# An antibody Fv against Defective in cullin neddylation protein

The target is Defective in cullin neddylation protein from Neocallimastigaceae: MDFFRSMKNKIPSLREELNDSEIFKKIYRFAFLFGRQETQRSLELDIAIGLWQLLLPNKFKHLELWCDYLQNEYKRAISRDTWNLLLEFVNTVDEKMTNYDADGAWPVLIDNFVEYAKPIINNEN

The starting Fv, numbered sequentially along each chain: VH: EVQLQQSGPELVKPGASVKMSCKASGYNFTDYRMHWVKQKPGQGLEWIGYIYARPGTTKYNEKFKGKATLTSDKSSSTAYMELSSLASEDSAVYYCARLGRSPSLDYWGQGTLVTVSA VL: NIMMTQSPSSLAVSAGEKVTMSCKSSQSGPLGLIILLFVAWYQQKPGQSPKLLIYWASTRASGVPDRFTGSGSGTDFTLTISSVQAEDLAVYYCHQSLLSSTFGGGTKLEIK

Predicted complex (target, then binder):
């Protein structure tokens, strides 16, 4: 309760600090630990989606498509590596995903999302 | 400014179908999910489902599977809902509403009244 | 399968009085806390479409008067009107849309 209320009350100053990628990265990575059950290494999908919708509005153009894909196609818990590398994806891959390297060190889930998403976003009006 | 304009009232017979529309303007229609909500006279709001036009995906409240069908036309920025096998319990006002990024239903249509009578 | 339960179903107060209505989520644990942050409230005046009043549990939508306050408390979400006015006659709905969409049953406010 107090953690989420404290985050909301700090959003104006955090928005300036959220332009600092290193500060935001620390906050983002901490959220995985908060949401994860103590006995599990992965983050339940519904919790991951909720945290992404809290943290990535206005940072990830395709946030809603990502969440839609996970709910309909993937339907499984989120690994720490996938959680961390999604932020890297958001920060380094352009909005049309033209610079995405399928042979790079991306999790299979992100590879599959890009394959799913590219025809949808690049063929839109 | 964002506007959602719904089609006019419908008077239909039991057993028939009806298809209503929700035309969106003032924003990129494919970027937001469109929700549909039922309200019987004097009663509360009941979620039917949504359509997400960009990928073409839908999600339904289990209660409305087989009753409601959600479609959209990207070129006209219009969402549609078809109700089948109409019965008296389907008489209601039906709203479309956009799911904003907060997320919340930030813009609502004016509603479409459906009256099912013999 | 997140259910939202509102209370009371109706209430009547005199103008100028303070009212509080509540909404409870069926979800507990970390997901329950996240749902608390995304709760929205809608006002539906007679004969009108619902209108977004509060989002993110406590943030007022544009043009909403300061007398409307949303807050979370444990698993309960509350909407408070600090000094009720005649134009506040409406039904108030809580709502979550994190995974799917769920409305509470509504609280009808009458001014007496």

All structures and effects described here come from computation, not from experiment.

## CDR-H2 and the light-chain loops

The first candidate combines heavy-chain Y50H with light-chain I34H/L37Y. Tyr50 grazes target Asp68 and Gln71, Ile34 packs against target Ile47, Gly50 and Leu51, and Leu37 meets target Leu54. Predicted binding is greatly reduced, and no reliable pose emerges. Polar rings may suit this nonpolar patch poorly. The starting design remains the template, the best design so far.

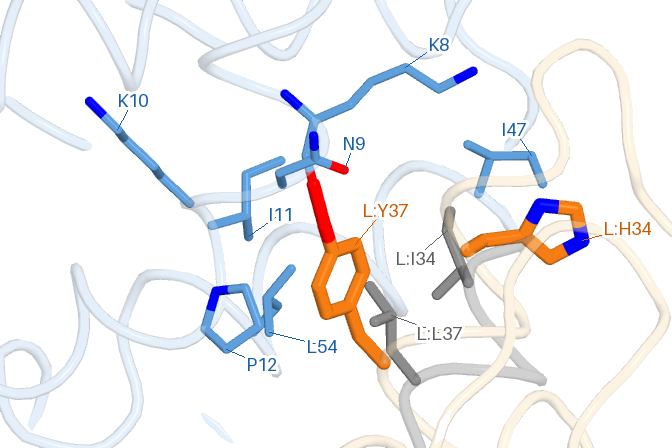
Light-chain I34H/L37Y near target Ile11, Ile47 and Leu54, with old side chains gray, new ones orange and target residues blue. Dashes in these pictures mark polar contacts in a single prediction; the description keeps to bonds found in a majority of the models.

Light-chain V39L alters a valine with no consistent target contact. It is predicted to be strongly deleterious, leaving the binding mode uncertain. Contacts cannot explain this, though leucine might disturb the base of CDR-L1.

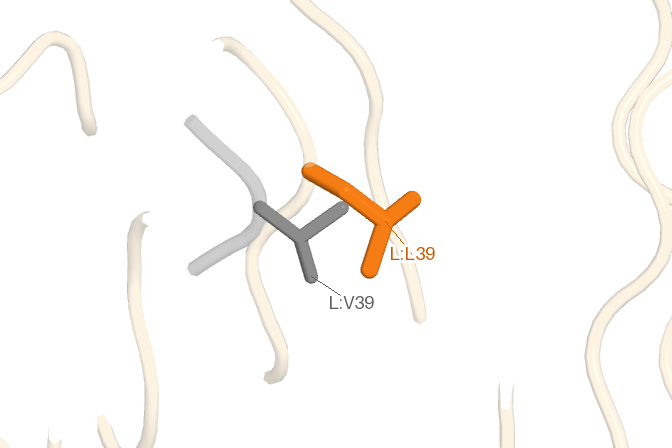
Light-chain V39L, with no target residue near enough to draw.

Heavy-chain Y52R/P55F comes with light-chain L98S. Tyr52 lies against target Glu64, Leu65 and Asp68 and hydrogen-bonds to the Leu65 backbone. Pro55 also touches that leucine, while Leu98 brushes target Gly50 and Gln53. The candidate comes out far behind in the prediction, with no trustworthy pose. Losing the tyrosine's broad contact is one possible cause.

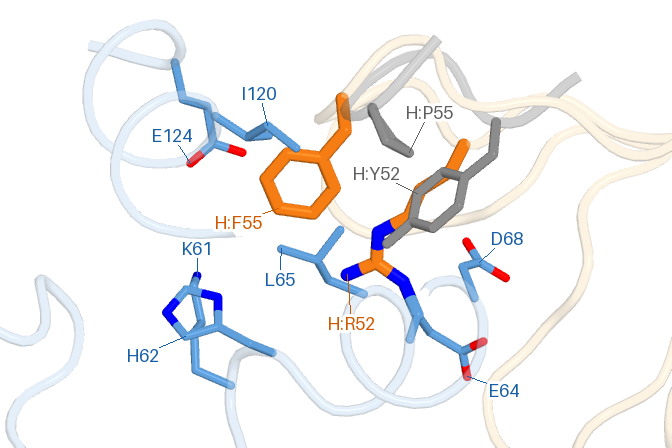
Heavy-chain Y52R/P55F beside target Glu64, Leu65 and Asp68.

## Charged heavy-chain residues

Heavy-chain D31V replaces an aspartate that just reaches target Lys61. This is predicted to destabilize the complex severely, and the Fv cannot be placed reliably. A negative charge near that lysine may matter more than the faint contact suggests.

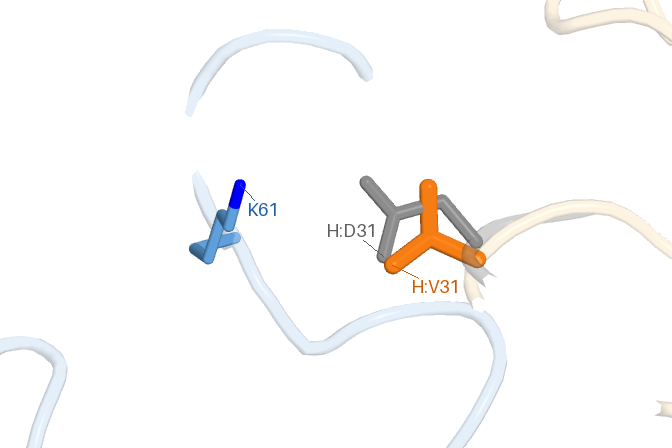
Heavy-chain D31V, laid onto the template's pose, near target Lys61.

Heavy-chain R54N is joined by light-chain L37F/L99P. Arg54 rests on target Ile120 and forms a salt bridge with target Glu124. Leu37 contacts target Leu54, and Leu99 contacts target Asp46 and Ile49. The result is a much poorer predicted binder with an unresolved pose. Lost charge, added bulk or proline's backbone constraint could each contribute.

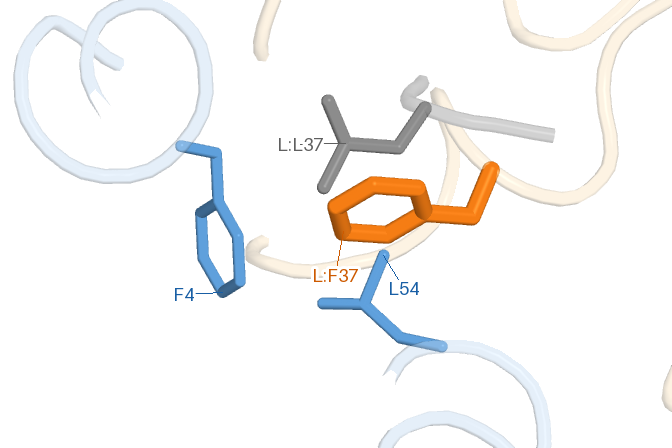
Light-chain L37F, laid onto the template's pose, near target Phe4 and Leu54.

## CDR-L1, CDR-L3 and their surroundings

In light-chain P30V/L33F/L98Y, the outgoing Pro30 skims target Ile47, Leu33 packs against target Phe4, and Leu98 lightly meets target Gly50 and Gln53. Predicted binding is improved, and this becomes the template. Tyr98 packs against target Asp46 and Gly50 and hydrogen-bonds to the backbone of Asp46 and Ile47. Phe33 covers target Met1 and Phe4, while Val30 makes only glancing contacts. The aromatic rings plausibly fill the surface better, with tyrosine adding a polar anchor, but their contributions cannot be separated.

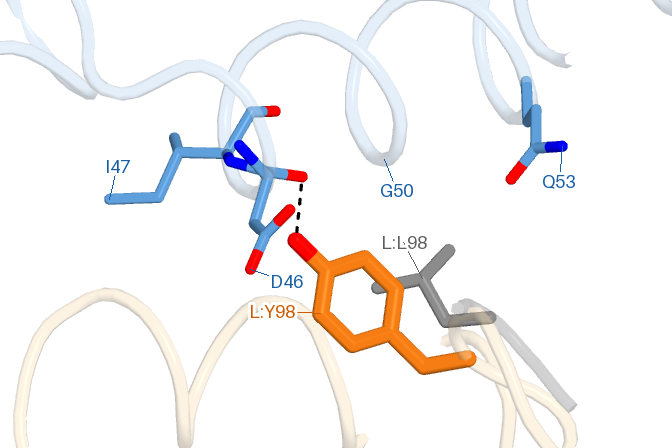
Light-chain L98Y with target Asp46, Ile47, Gly50 and Gln53.

Heavy-chain R33K swaps an arginine that forms a salt bridge with target Glu64. The replacement is predicted to be deleterious. Lysine keeps the bridge, and light-chain Ile34 trades target Phe4 for Gly50, so the contacts offer no clear explanation.

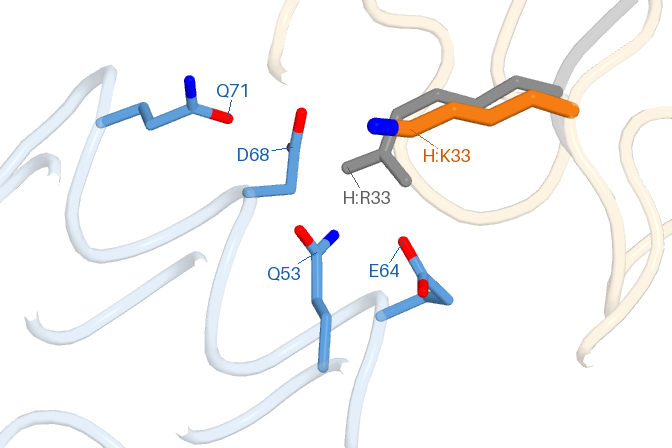
Heavy-chain R33K near target Glu64, Asp68 and Gln71.

Heavy-chain R54F/S102N accompanies light-chain Y98M. Arg54 lies against target Ile120 and Glu124, the Ser102 backbone hydrogen-bonds to target Arg15, and Tyr98 bonds to the target backbone at Asp46 and Ile47. Predicted binding falls sharply, with no dependable pose. Methionine lacks tyrosine's hydroxyl, which may be part of the cost.

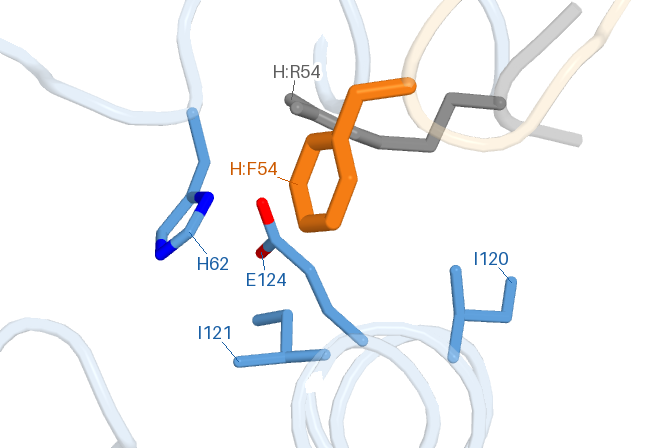
Heavy-chain R54F near target Ile120, Ile121 and Glu124.

Light-chain S58R changes a serine hydrogen-bonded to target Lys8. The candidate comes out behind in the prediction. Arg58 finds no lasting partner, and light-chain Leu37 also loses touch with that lysine. Placing like charges together is probably unfavorable.

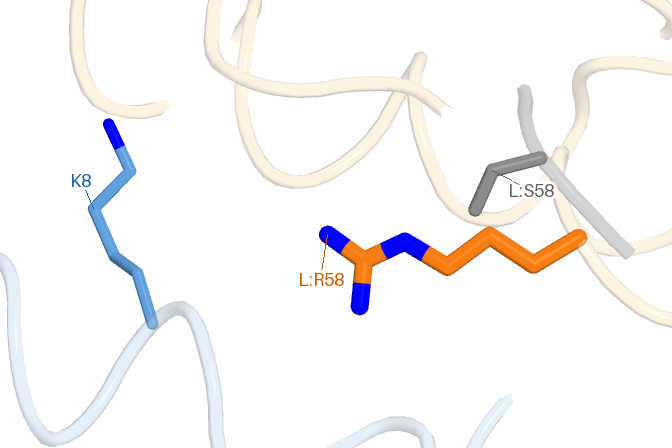
Light-chain S58R beside target Lys8.

Light-chain L31K replaces a leucine that now only grazes target Ile47. It is predicted to be beneficial and is carried forward. Lys31 forms salt bridges with target Glu44 and Asp46 while packing against Ile47. Lysine seems well matched here, offering a carbon chain to the isoleucine and a positive tip to the acids.

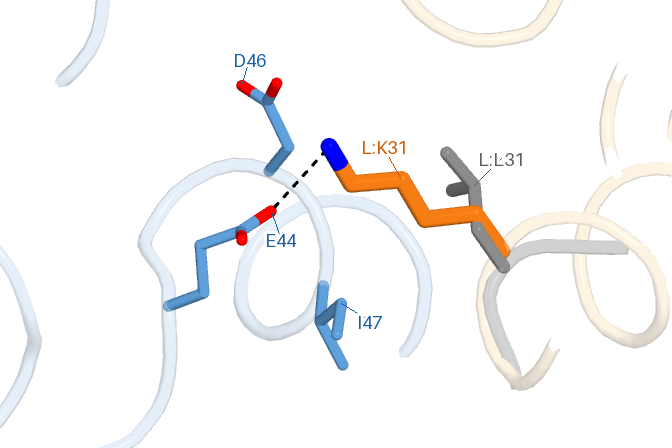
Light-chain L31K with target Glu44, Asp46 and Ile47.

## The nonpolar patches

Light-chain F33L/I34T/F38N alters residues that pack closely against the target: Phe33 on target Met1, Phe4 and Phe34, Ile34 on target Ile47, Gly50 and Leu51, and Phe38 on target Gln53 and Leu54. Predicted binding is greatly reduced. The pose shifts, Leu33 makes only faint contact, and Thr34 and Asn38 disengage. Smaller or more polar side chains likely cover this patch inadequately.

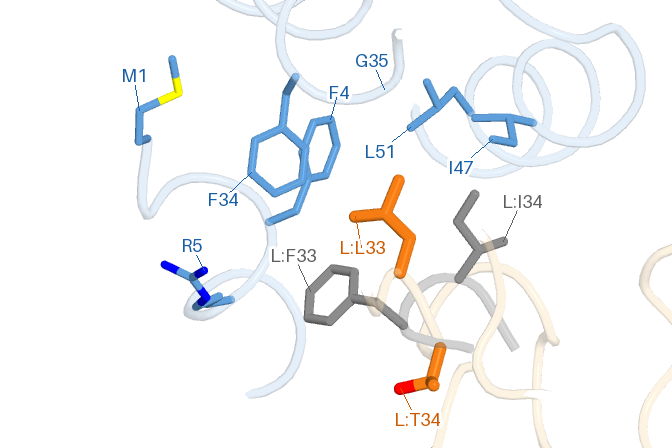
Light-chain F33L/I34T near target Phe4, Phe34, Ile47 and Leu51.

Heavy-chain P55F, now alone, replaces the proline resting on target Leu65. It is predicted to be strongly deleterious. Phe55 reaches target Tyr116 and Ile120 as well as Leu65, but heavy-chain Arg54 loses its packing against target Glu124. The large ring may crowd the loop, a reminder that more contact need not mean a better fit.

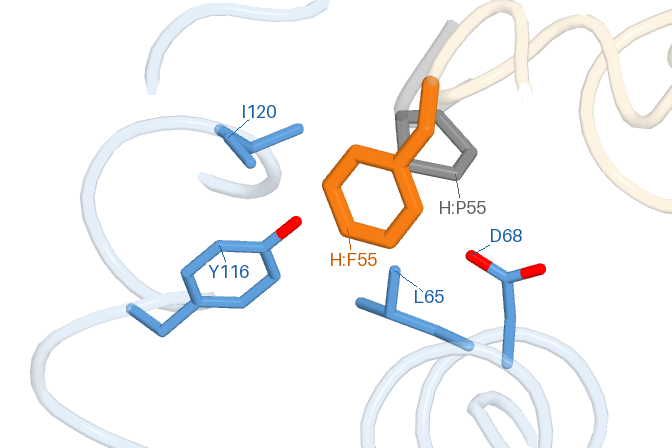
Heavy-chain P55F among target Leu65, Tyr116 and Ile120.

Heavy-chain R54E is paired with light-chain F33G/I34V. Arg54 bridges to target Glu124, while Phe33 and Ile34 cover the patch around target Phe4 and Leu51. This is a far poorer predicted binder, without a credible pose. Charge repulsion and lost nonpolar bulk are both plausible causes.

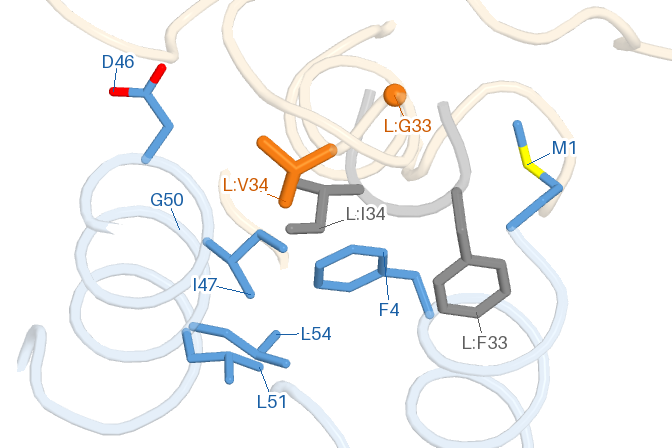
Light-chain F33G/I34V near target Phe4, Ile47 and Leu51.

## Around target Glu64 and Gly50

Heavy-chain N28T/R33K/P55A involves an asparagine with no regular target contact, the arginine bonded to target Glu64 through both side chain and backbone, and the proline on target Leu65. Predicted binding is essentially unchanged, and the template stays. Thr28 remains out of contact, Lys33 and Ala55 touch the target only lightly, and heavy-chain Arg54 gains packing against target Leu65. Since R33K alone is predicted to be deleterious, the other replacements may compensate.

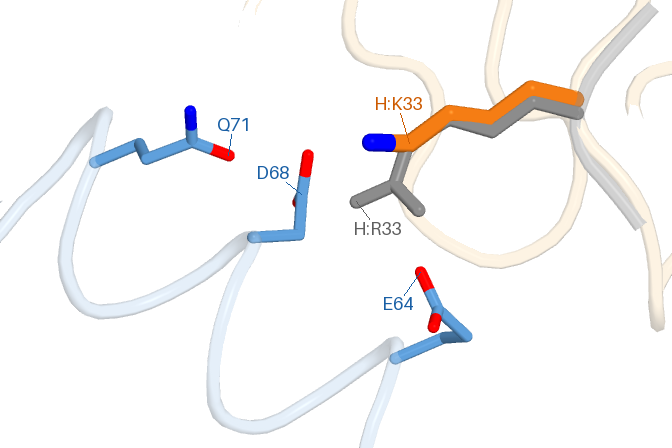
Heavy-chain R33K near target Glu64, Asp68 and Gln71.

Heavy-chain Y50H returns with light-chain I34Q/W56Q. Tyr50 brushes target Asp68 and Gln71, Ile34 sits on target Ile47, Gly50 and Leu51, and Trp56 packs against target Ile11. The set is predicted to destabilize the complex greatly, and no convincing pose is found. Glutamines are probably poor partners for these nonpolar residues.

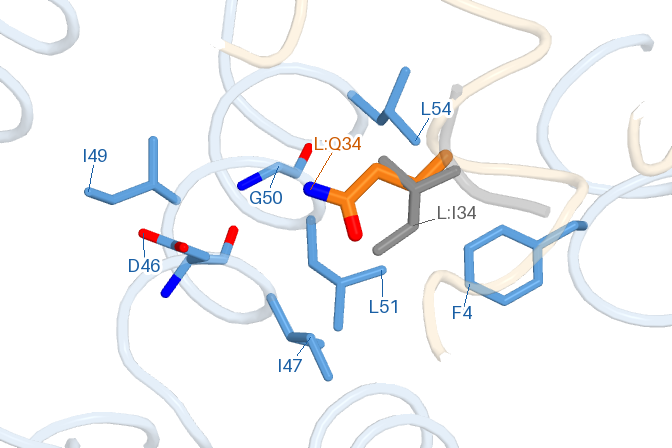
Light-chain I34Q, laid onto the template's pose, near target Ile47, Gly50 and Leu51.

Heavy-chain P103Q and light-chain L36M/A57L change residues with no persistent target contact. The candidate comes out ahead in the prediction and becomes the template. Gln103 packs against target Gln53 and hydrogen-bonds to target Glu64, while Met36 and Leu57 skim target Lys8 and Ile11, respectively. Heavy-chain Asp31 gains a salt bridge with target Lys61, although light-chain Lys31 loses its bridge to target Asp46. Glutamine's reach and polar tip may explain the gain, but its effect is not isolated.

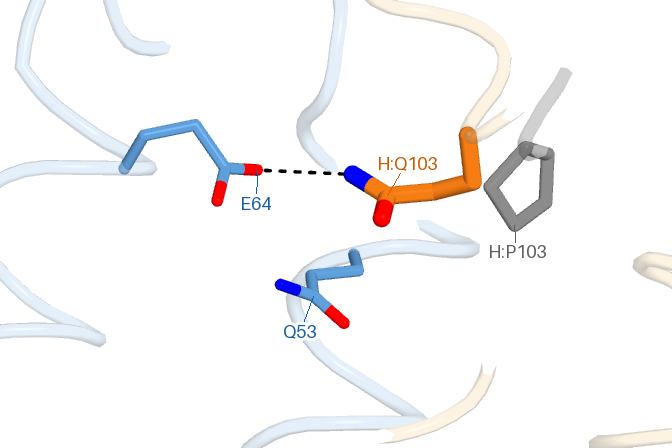
Heavy-chain P103Q with target Gln53 and Glu64.

Heavy-chain T57L is combined with light-chain I34F/L99I. Thr57 hydrogen-bonds to target Asp68, Ile34 packs against target Ile47, Gly50, Leu51 and Leu54, and Leu99 meets target Asp46 and Ile49. Predicted binding is much reduced. Leu57 still touches the aspartate but cannot hydrogen-bond to it, Phe34 exchanges target Leu54 for Phe4, and Ile99 keeps the same partners. Heavy-chain Tyr52 also loses its bond to the target Leu65 backbone. The missing bonds or the bulkier ring may be responsible.

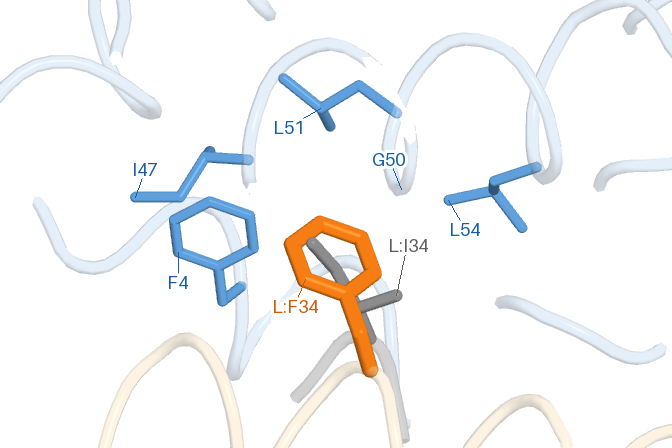
Light-chain I34F among target Phe4, Ile47, Gly50, Leu51 and Leu54.

## What the target favors

The best design carries heavy-chain P103Q and light-chain P30V/L31K/L33F/L36M/A57L/L98Y. It has a confidently modelled interface and is a far better predicted binder than the start.

Its sequence: VH: EVQLQQSGPELVKPGASVKMSCKASGYNFTDYRMHWVKQKPGQGLEWIGYIYARPGTTKYNEKFKGKATLTSDKSSSTAYMELSSLASEDSAVYYCARLGRSQSLDYWGQGTLVTVSA VL: NIMMTQSPSSLAVSAGEKVTMSCKSSQSGVKGFIIMLFVAWYQQKPGQSPKLLIYWLSTRASGVPDRFTGSGSGTDFTLTISSVQAEDLAVYYCHQSYLSSTFGGGTKLEIK

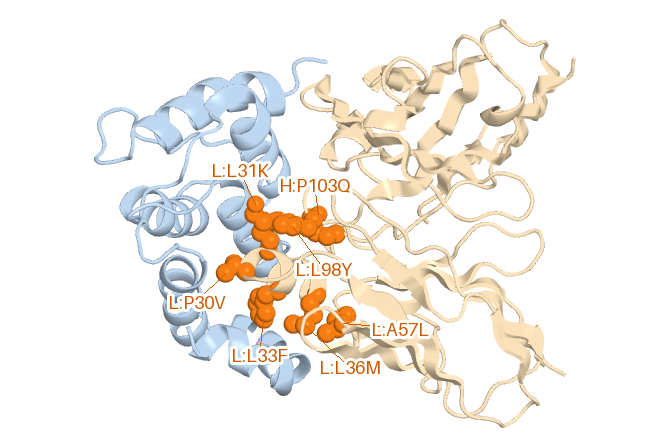
The final complex, with the target pale blue, the binder pale orange and side chains that differ from the start as orange spheres.

On the light chain, the predictions favor nonpolar side chains over target Phe4, Ile47, Leu51 and Leu54, supplied by Phe33, Ile34, Leu37 and Phe38. Every candidate replacing Ile34 falls far behind, though always with other replacements present. Alongside, they favor a positive Lys31 facing target Glu44, a Tyr98 that can hydrogen-bond to the target backbone, and Leu99 against target Ile49.

On the heavy chain, they favor polar partners: Asp31 for target Lys61, Arg33 and Gln103 for target Glu64, Tyr52 for the target Leu65 backbone, and Thr57 for target Asp68. Arg54 stays against target Ile120, beside a compact residue at position 55.

The predictions argue against a bulky ring at heavy-chain 55, removing the charge at heavy-chain 31, and placing arginine at light-chain 58 near target Lys8. They also disfavor leucine at light-chain 39, showing that a position can matter without touching the target.